Changing a nanobody against a bacterial IPExxxVDY family protein

The target is a bacterial protein of the IPExxxVDY family, or possibly one domain of it.

Target sequence: MFFNRIKTKSSQRFLTTVLNSRNKEFNSDKIQSVGIIFDYNNFQDYDFFKLMFTDLGLNINRLRFIAMIDSEKDQPNSWDAFYSKENFDWLGHCKNVEVNEFVNFPFDLLLSYYKPNSYELNIVTAMSKANFKVGLSAEDKRLHDLILEIEPKDTSTFKTELIKYLKTLNKI

Starting nanobody: EVQLVESGGGLVQAGGSLGLSCSASGLTFSRFRFGWYRQAPGKQREFVARITAEGRTNYADTVKGRFTISRDNAKNTVYLQMNSLKPEDTAVYYCSSKSIFSPQYWGQGTLVTVSS

Backbone model:
């Protein structure tokens, strides 16, 4: 219990440090690359995003996914990129190679397609070098540039609202 | 050019053991996940084992406890140790690799025949 409190404090300090160090520079560039973060237990419809963005003219090779799973032993039998709580050290730093590559890629758009207020989801959002960050949760408004409070399963509403805002912002 | 080259296939008696190797070139080995797949005649290619860049492993249920995947980053090589082999393990075994920003790469395969 005491060590869990130290670990929680350390990870929250790291999150705040990452959020404070974000060097955001707004631009009006069209979206050509998209990163997407899921909570795998709550959403698994990769094809929805593949179809939506290819219909918008995005090269499918510029779309990347990373998904949180409960445990490494629960890893799905696929080549999609996954991570879990086990990939984090006691300071809250991620040791997953693909997470580190994902967050260091400067996507034009990041979709944080999850609702849970989980450190492991939030820190990947915060660490991402994406130019424009869209999320589903207002629990920590520091994480996103745009928040669409829509349940993950309501993909129809999400698509409609996302496209509306991206057009308004001249990003598509 | 990415190349994955399997070796170590051959004929082995049921109950025996065989070690496969996959030598990788043209990629940053430490950033890639690796796996083994197999295809028996007339069947679809099926997953056998996978190892992450960090060394964590997954196995198909049909091989758990008998097969072991491992990697040696210094040699750019992935291994599949196959123990307690059965005739139904007879297949062409393929090495595969992927990272988050790469396509999936495949080797040419190595034939493993397990005789009864």

Numbering runs sequentially along each chain, without an antibody scheme. All structures are computed, and every outcome comes from comparing modelled complexes rather than from measurement.

The starting binder surrounds the target's loop residue W79 with R33, Y37, R50, K98 and Q104. Its CDR3 residues I100 and F101 lie between the target's strand residue R64 and the helix bearing E98, E101 and F102. Binder R31, R33 and R56 form salt bridges with target E101, E98 and E72, respectively. Each round alters the incumbent, the best design so far.

1. Do T52N and S99R give the target a stronger partner than the incumbent? Prediction: No, a far weaker one. The binder's T52 in CDR2 and S99 in CDR3 only graze target Q75 and E98, respectively. The variant cannot be placed reliably, and this round cannot separate the two changes.

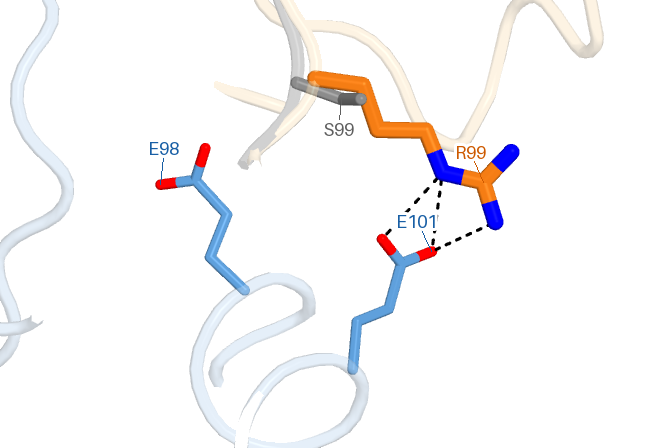
S99R near target E98 and E101, with the old side chain gray, the new one orange and target residues blue. The close-ups each come from a single predicted structure, whose polar contacts are dashed; the description keeps to bonds found in a majority of the models.

2. With E54D and R56S, is the binder stronger or weaker? Prediction: Neither; it is comparable. In CDR2, the shorter D54 loses a hydrogen bond to the backbone of target V97, while S56 replaces the salt bridge to target E72 with a hydrogen bond. Both original contacts look dispensable, unless the changes offset each other. The incumbent stays.

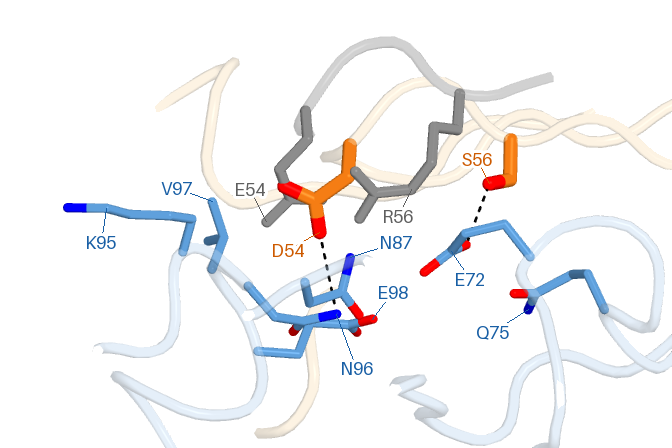
E54D and R56S with target E72, N96 and V97.

3. What would you anticipate from S99R alone? Prediction: A steep decline in binding. The arginine gains a salt bridge to target E101, while binder R31 stops resting against that residue. A long side chain may crowd this spot despite the attractive charge pairing. This change alone could account for round 1.

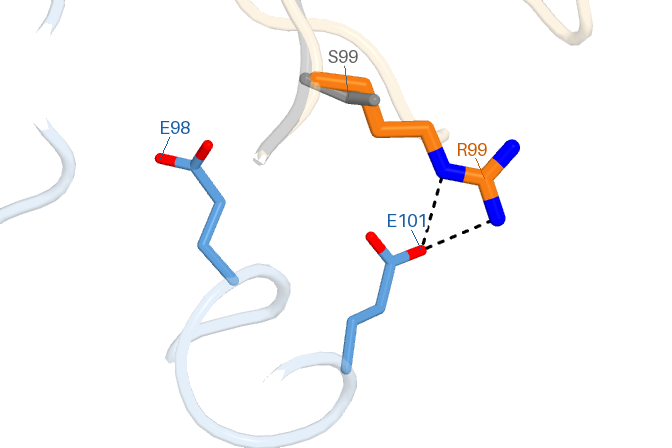
S99R beside target E98 and E101.

4. Is binding impaired by R33Y? Prediction: Yes, severely. In CDR1, R33 hydrogen-bonds to the backbone of target W79 and D80 and forms a salt bridge with E98. Tyrosine still touches W79 and hydrogen-bonds to E98, but loses the backbone bonds and the charge pair. The site appears to want a flexible, positive donor.

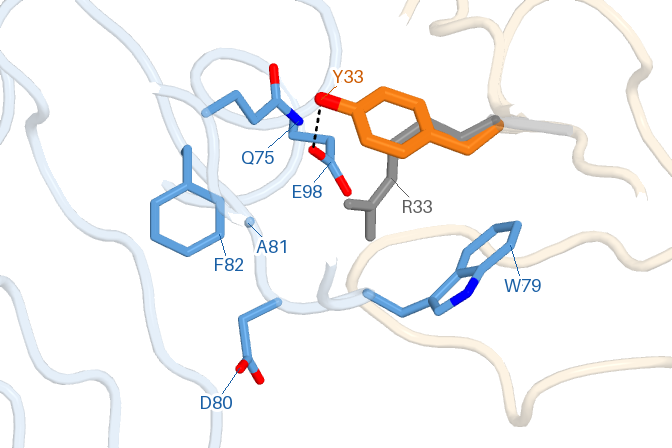
R33Y among target W79, D80 and E98.

5. After R31K and F101P, does the binder attach better? Prediction: No, much less well. Binder R31 meets target V97 and E101, while binder F101 nestles among target R64, E101, F102, F105 and F107. No dependable complex emerges. Proline lacks both an aromatic ring and a backbone NH, making it a plausible but unproven culprit.

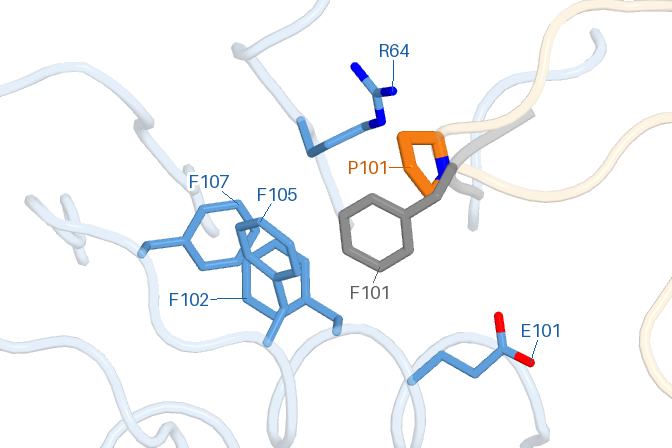
F101P, laid onto the incumbent's pose, with target R64, F102, F105 and F107.

6. If the incumbent acquires S97Y and I100Y, which way does binding move? Prediction: Sharply downward. In CDR3, S97 just brushes target W79, and I100 sits against target A81, E98 and F102. The variant's placement is uncertain; either large ring might exceed the available room.

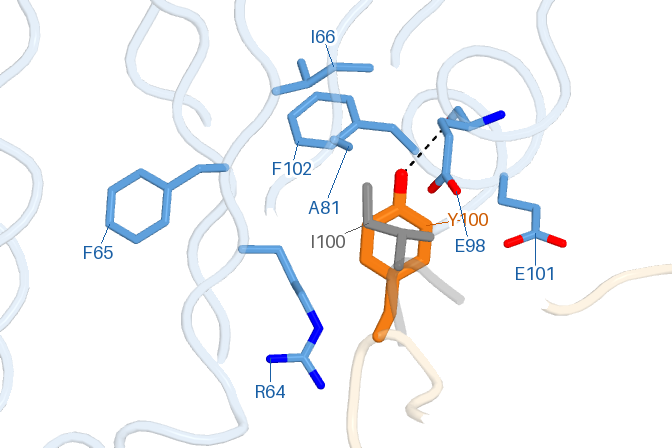
I100Y near target A81, E98 and F102.

7. Does R50K give the target a stronger partner? Prediction: No, an equivalent one. In CDR2, lysine gives up arginine's contacts with target N77 and W79, keeps the bond to the S78 backbone, and adds bonds to Q75 and the P76 backbone. This loop seems to accept either flexible donor. The incumbent keeps R50.

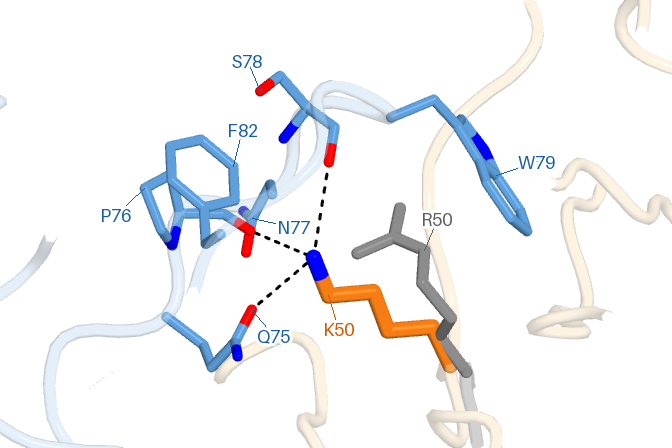
R50K along the target loop from Q75 to W79.

8. Would you call the I100L variant a stronger or weaker binder? Prediction: Stronger. Leucine keeps the backbone bond to target R64 and the contact with F102, but shifts from A81 and E98 toward R64 and E101. With size and hydrophobicity unchanged, its branching farther from the backbone probably fits better. I100L joins the incumbent.

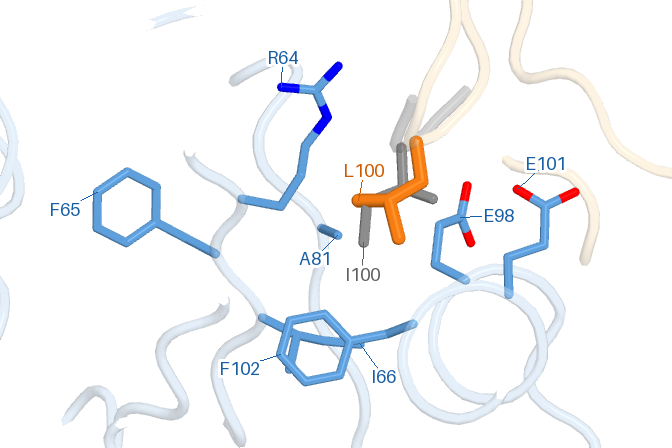
I100L among target R64, A81, E98, E101 and F102.

9. What outcome would you anticipate from G35F and F101S? Prediction: A large decline in binding. Binder G35 in CDR1 lies at the edge of target W79, where a ring could clash, while S101 removes the ring facing target F105 and F107. With no trustworthy arrangement to inspect, either explanation remains possible.

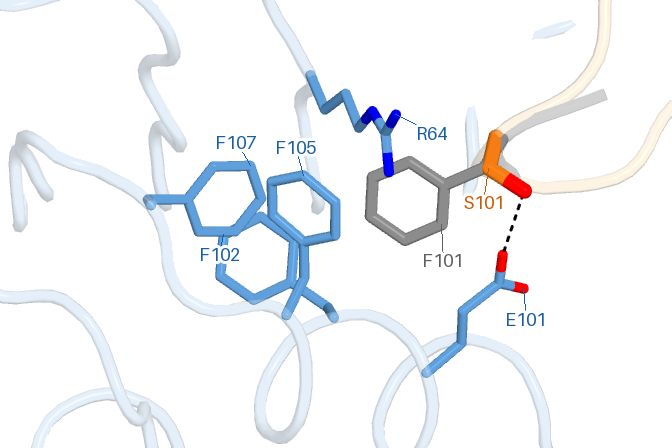
F101S facing target R64, F105 and F107.

10. Is binding impaired by R56N and Q104L? Prediction: Not at all; it is enhanced. N56 still touches target E72 but surrenders the salt bridges R56 makes to E72 and E86 in the incumbent. In CDR3, L104 keeps glutamine's contact with target W79, and a nonpolar side chain may suit that ring better. Neither change can be credited alone; both are carried forward.

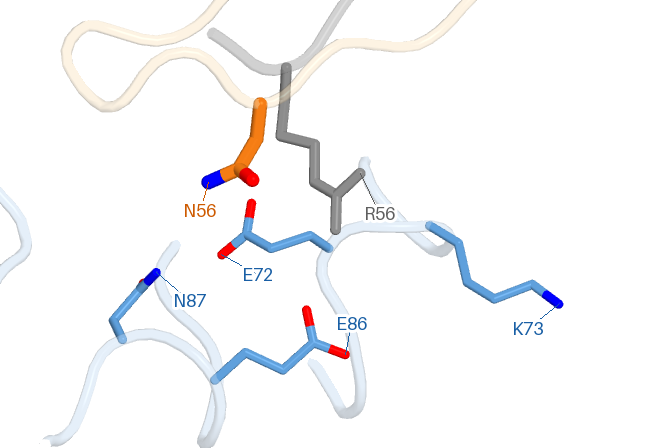
R56N near target E72 and E86.

11. After L100P and F101I, does the binder attach better? Prediction: No, far less well. Both binder positions normally hydrogen-bond to target R64 through their backbone. The variant finds no convincing position, perhaps because proline and a side chain branched near the backbone reshape this stretch of CDR3.

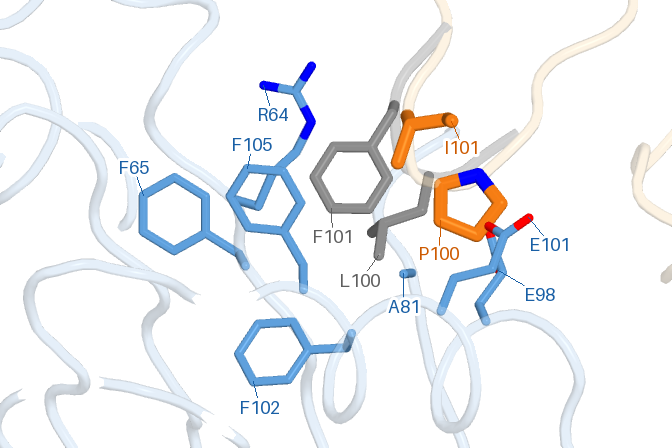
L100P and F101I, laid onto the incumbent's pose, with target R64, E101, F102 and F105.

12. If the incumbent acquires R33K and N56S, which way does binding move? Prediction: Upward. K33 preserves arginine's contacts, including the bonds to the backbone of target W79 and D80 and the salt bridge to E98, consistent with round 4. S56 adds a hydrogen bond to target E72. That bond may help, but the changes are not separated. Both enter the incumbent.

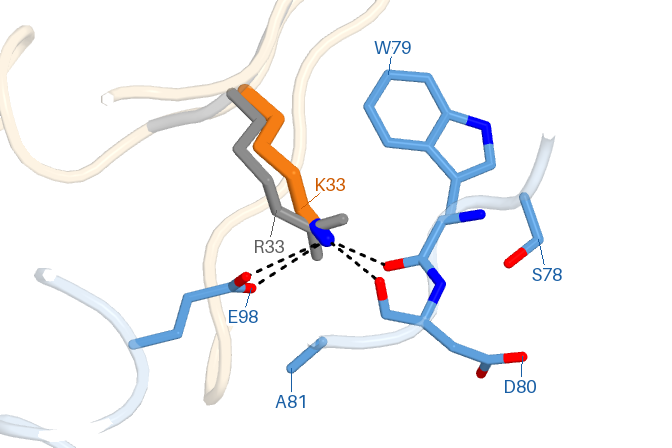
R33K among target W79, D80 and E98.

13. Do N58F and S96F give the target a stronger partner? Prediction: No, a much weaker one. In CDR2, F58 trades a bond to the target's Q75 backbone and contact with N77 for contact with E72 and Q75. In CDR3, F96 touches target W79, as serine does. Binder Y37 and R50 lose their hydrogen bonds to W79 and N77, suggesting that added bulk disturbs the fit around this loop.

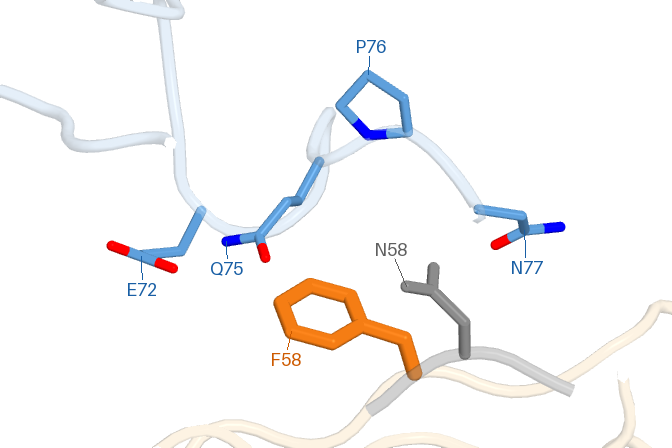
N58F near target E72, Q75 and N77.

14. With N58D and L100R, is the binder stronger or weaker? Prediction: Far weaker. The complex is too uncertain to read contacts from. R100 would bring positive charge beside target R64 and F102, and D58 lacks asparagine's side-chain donor for the target's Q75 backbone. Either could contribute.

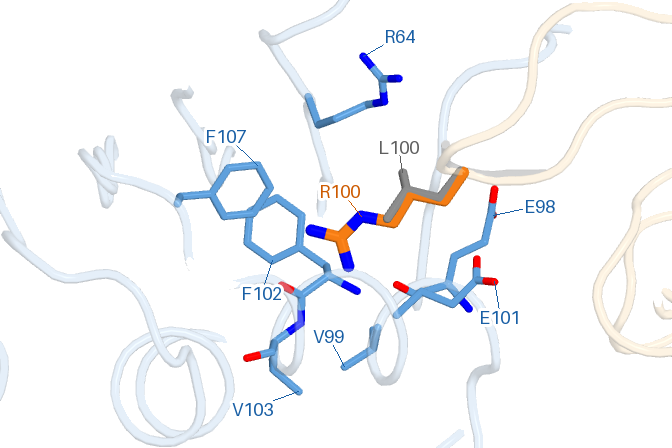
L100R, laid onto the incumbent's pose, with target R64, E101 and F102.

15. What would you anticipate from S96P and F101V? Prediction: A decline in binding. P96 still meets target W79. V101 retains the backbone bond to target R64 but, of phenylalanine's other contacts, keeps only F105. Reduced coverage or proline's constraint on the backbone might be responsible.

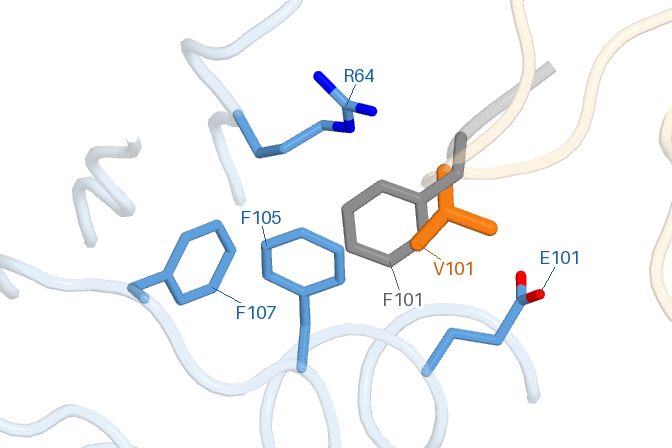
F101V with target R64, E101, F105 and F107.

16. Is binding impaired by R50Y and S99N? Prediction: Yes, impaired. Y50 leaves target N77, S78 and W79 to bond with Q75 and the P76 backbone, while N99 gains a hydrogen bond to target E101. Lysine tolerates a similar shift in round 7, so lost charge or flexibility at 50, or enlargement at 99, may matter more.

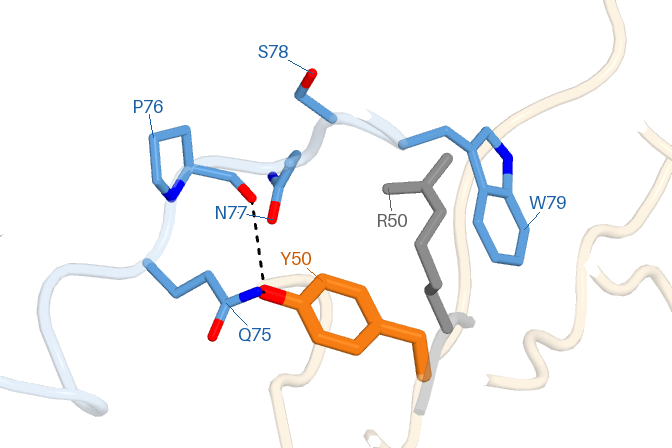
R50Y along the target loop from Q75 to W79.

17. After N58L and F101L, does the binder attach better? Prediction: No, about as before. L58 touches target N77 but loses the bond to the Q75 backbone. L101 keeps only the backbone bond to target R64 and contact with F105, just like valine, so these contacts do not explain the difference from round 15. Neither N58's bond nor F101's ring appears essential. The incumbent stays.

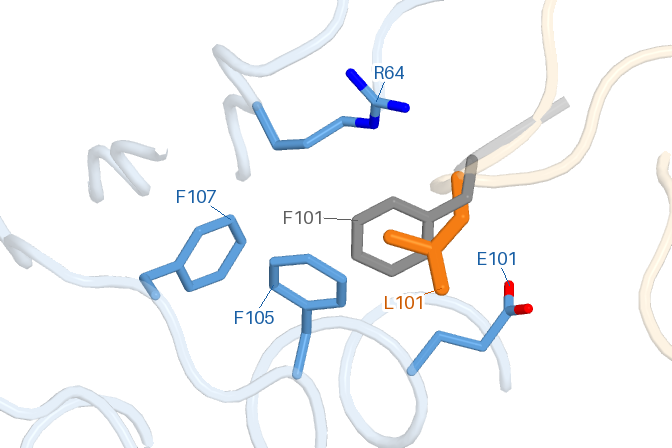
F101L with target R64, E101, F105 and F107.

The best design overall is the incumbent from round 12, carrying R33K, R56S, I100L and Q104L. It is predicted to bind far better than the starting nanobody, with a confidently modelled interface.

Final sequence: EVQLVESGGGLVQAGGSLGLSCSASGLTFSRFKFGWYRQAPGKQREFVARITAEGSTNYADTVKGRFTISRDNAKNTVYLQMNSLKPEDTAVYYCSSKSLFSPLYWGQGTLVTVSS

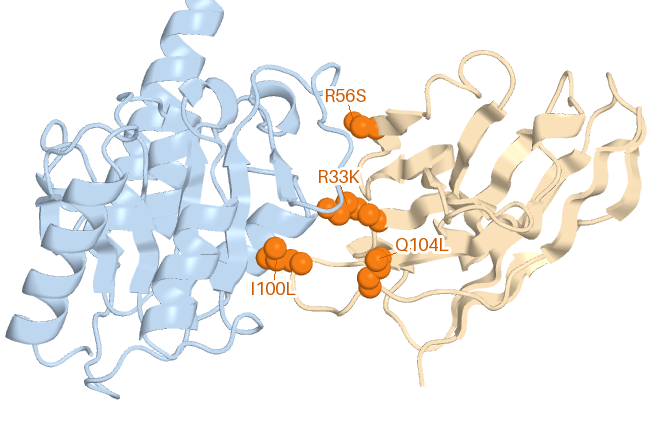
The final complex, with the target pale blue, the binder pale orange and side chains differing from the start as orange spheres.

The predictions favor a binder that encloses target W79 and grips the neighbouring strand and helix. At binder position 33, they favor lysine or arginine, reaching target E98 and the backbone of W79 and D80. Position 50 likewise suits either positive residue. Binder Y37, K98 and L104 help surround W79, though Y37 and K98 are never varied and leucine arrives only alongside another change.

Against target R64 and F102, the clearest preference is leucine at binder position 100. Beside it, position 101 appears to suit phenylalanine or leucine, facing target F105, with the backbone of both binder residues bonding to R64. Position 56 does well with a small polar side chain and needs no salt bridge to target E72.

The predictions argue directly against tyrosine at binder position 33 and arginine at 99, where serine remains the favored choice. More tentatively, because they appear only in pairs, they discourage aromatic rings at 35, 50, 58, 96, 97 or 100, positive charge at 100, proline at 96, 100 or 101, and serine, valine or isoleucine at 101.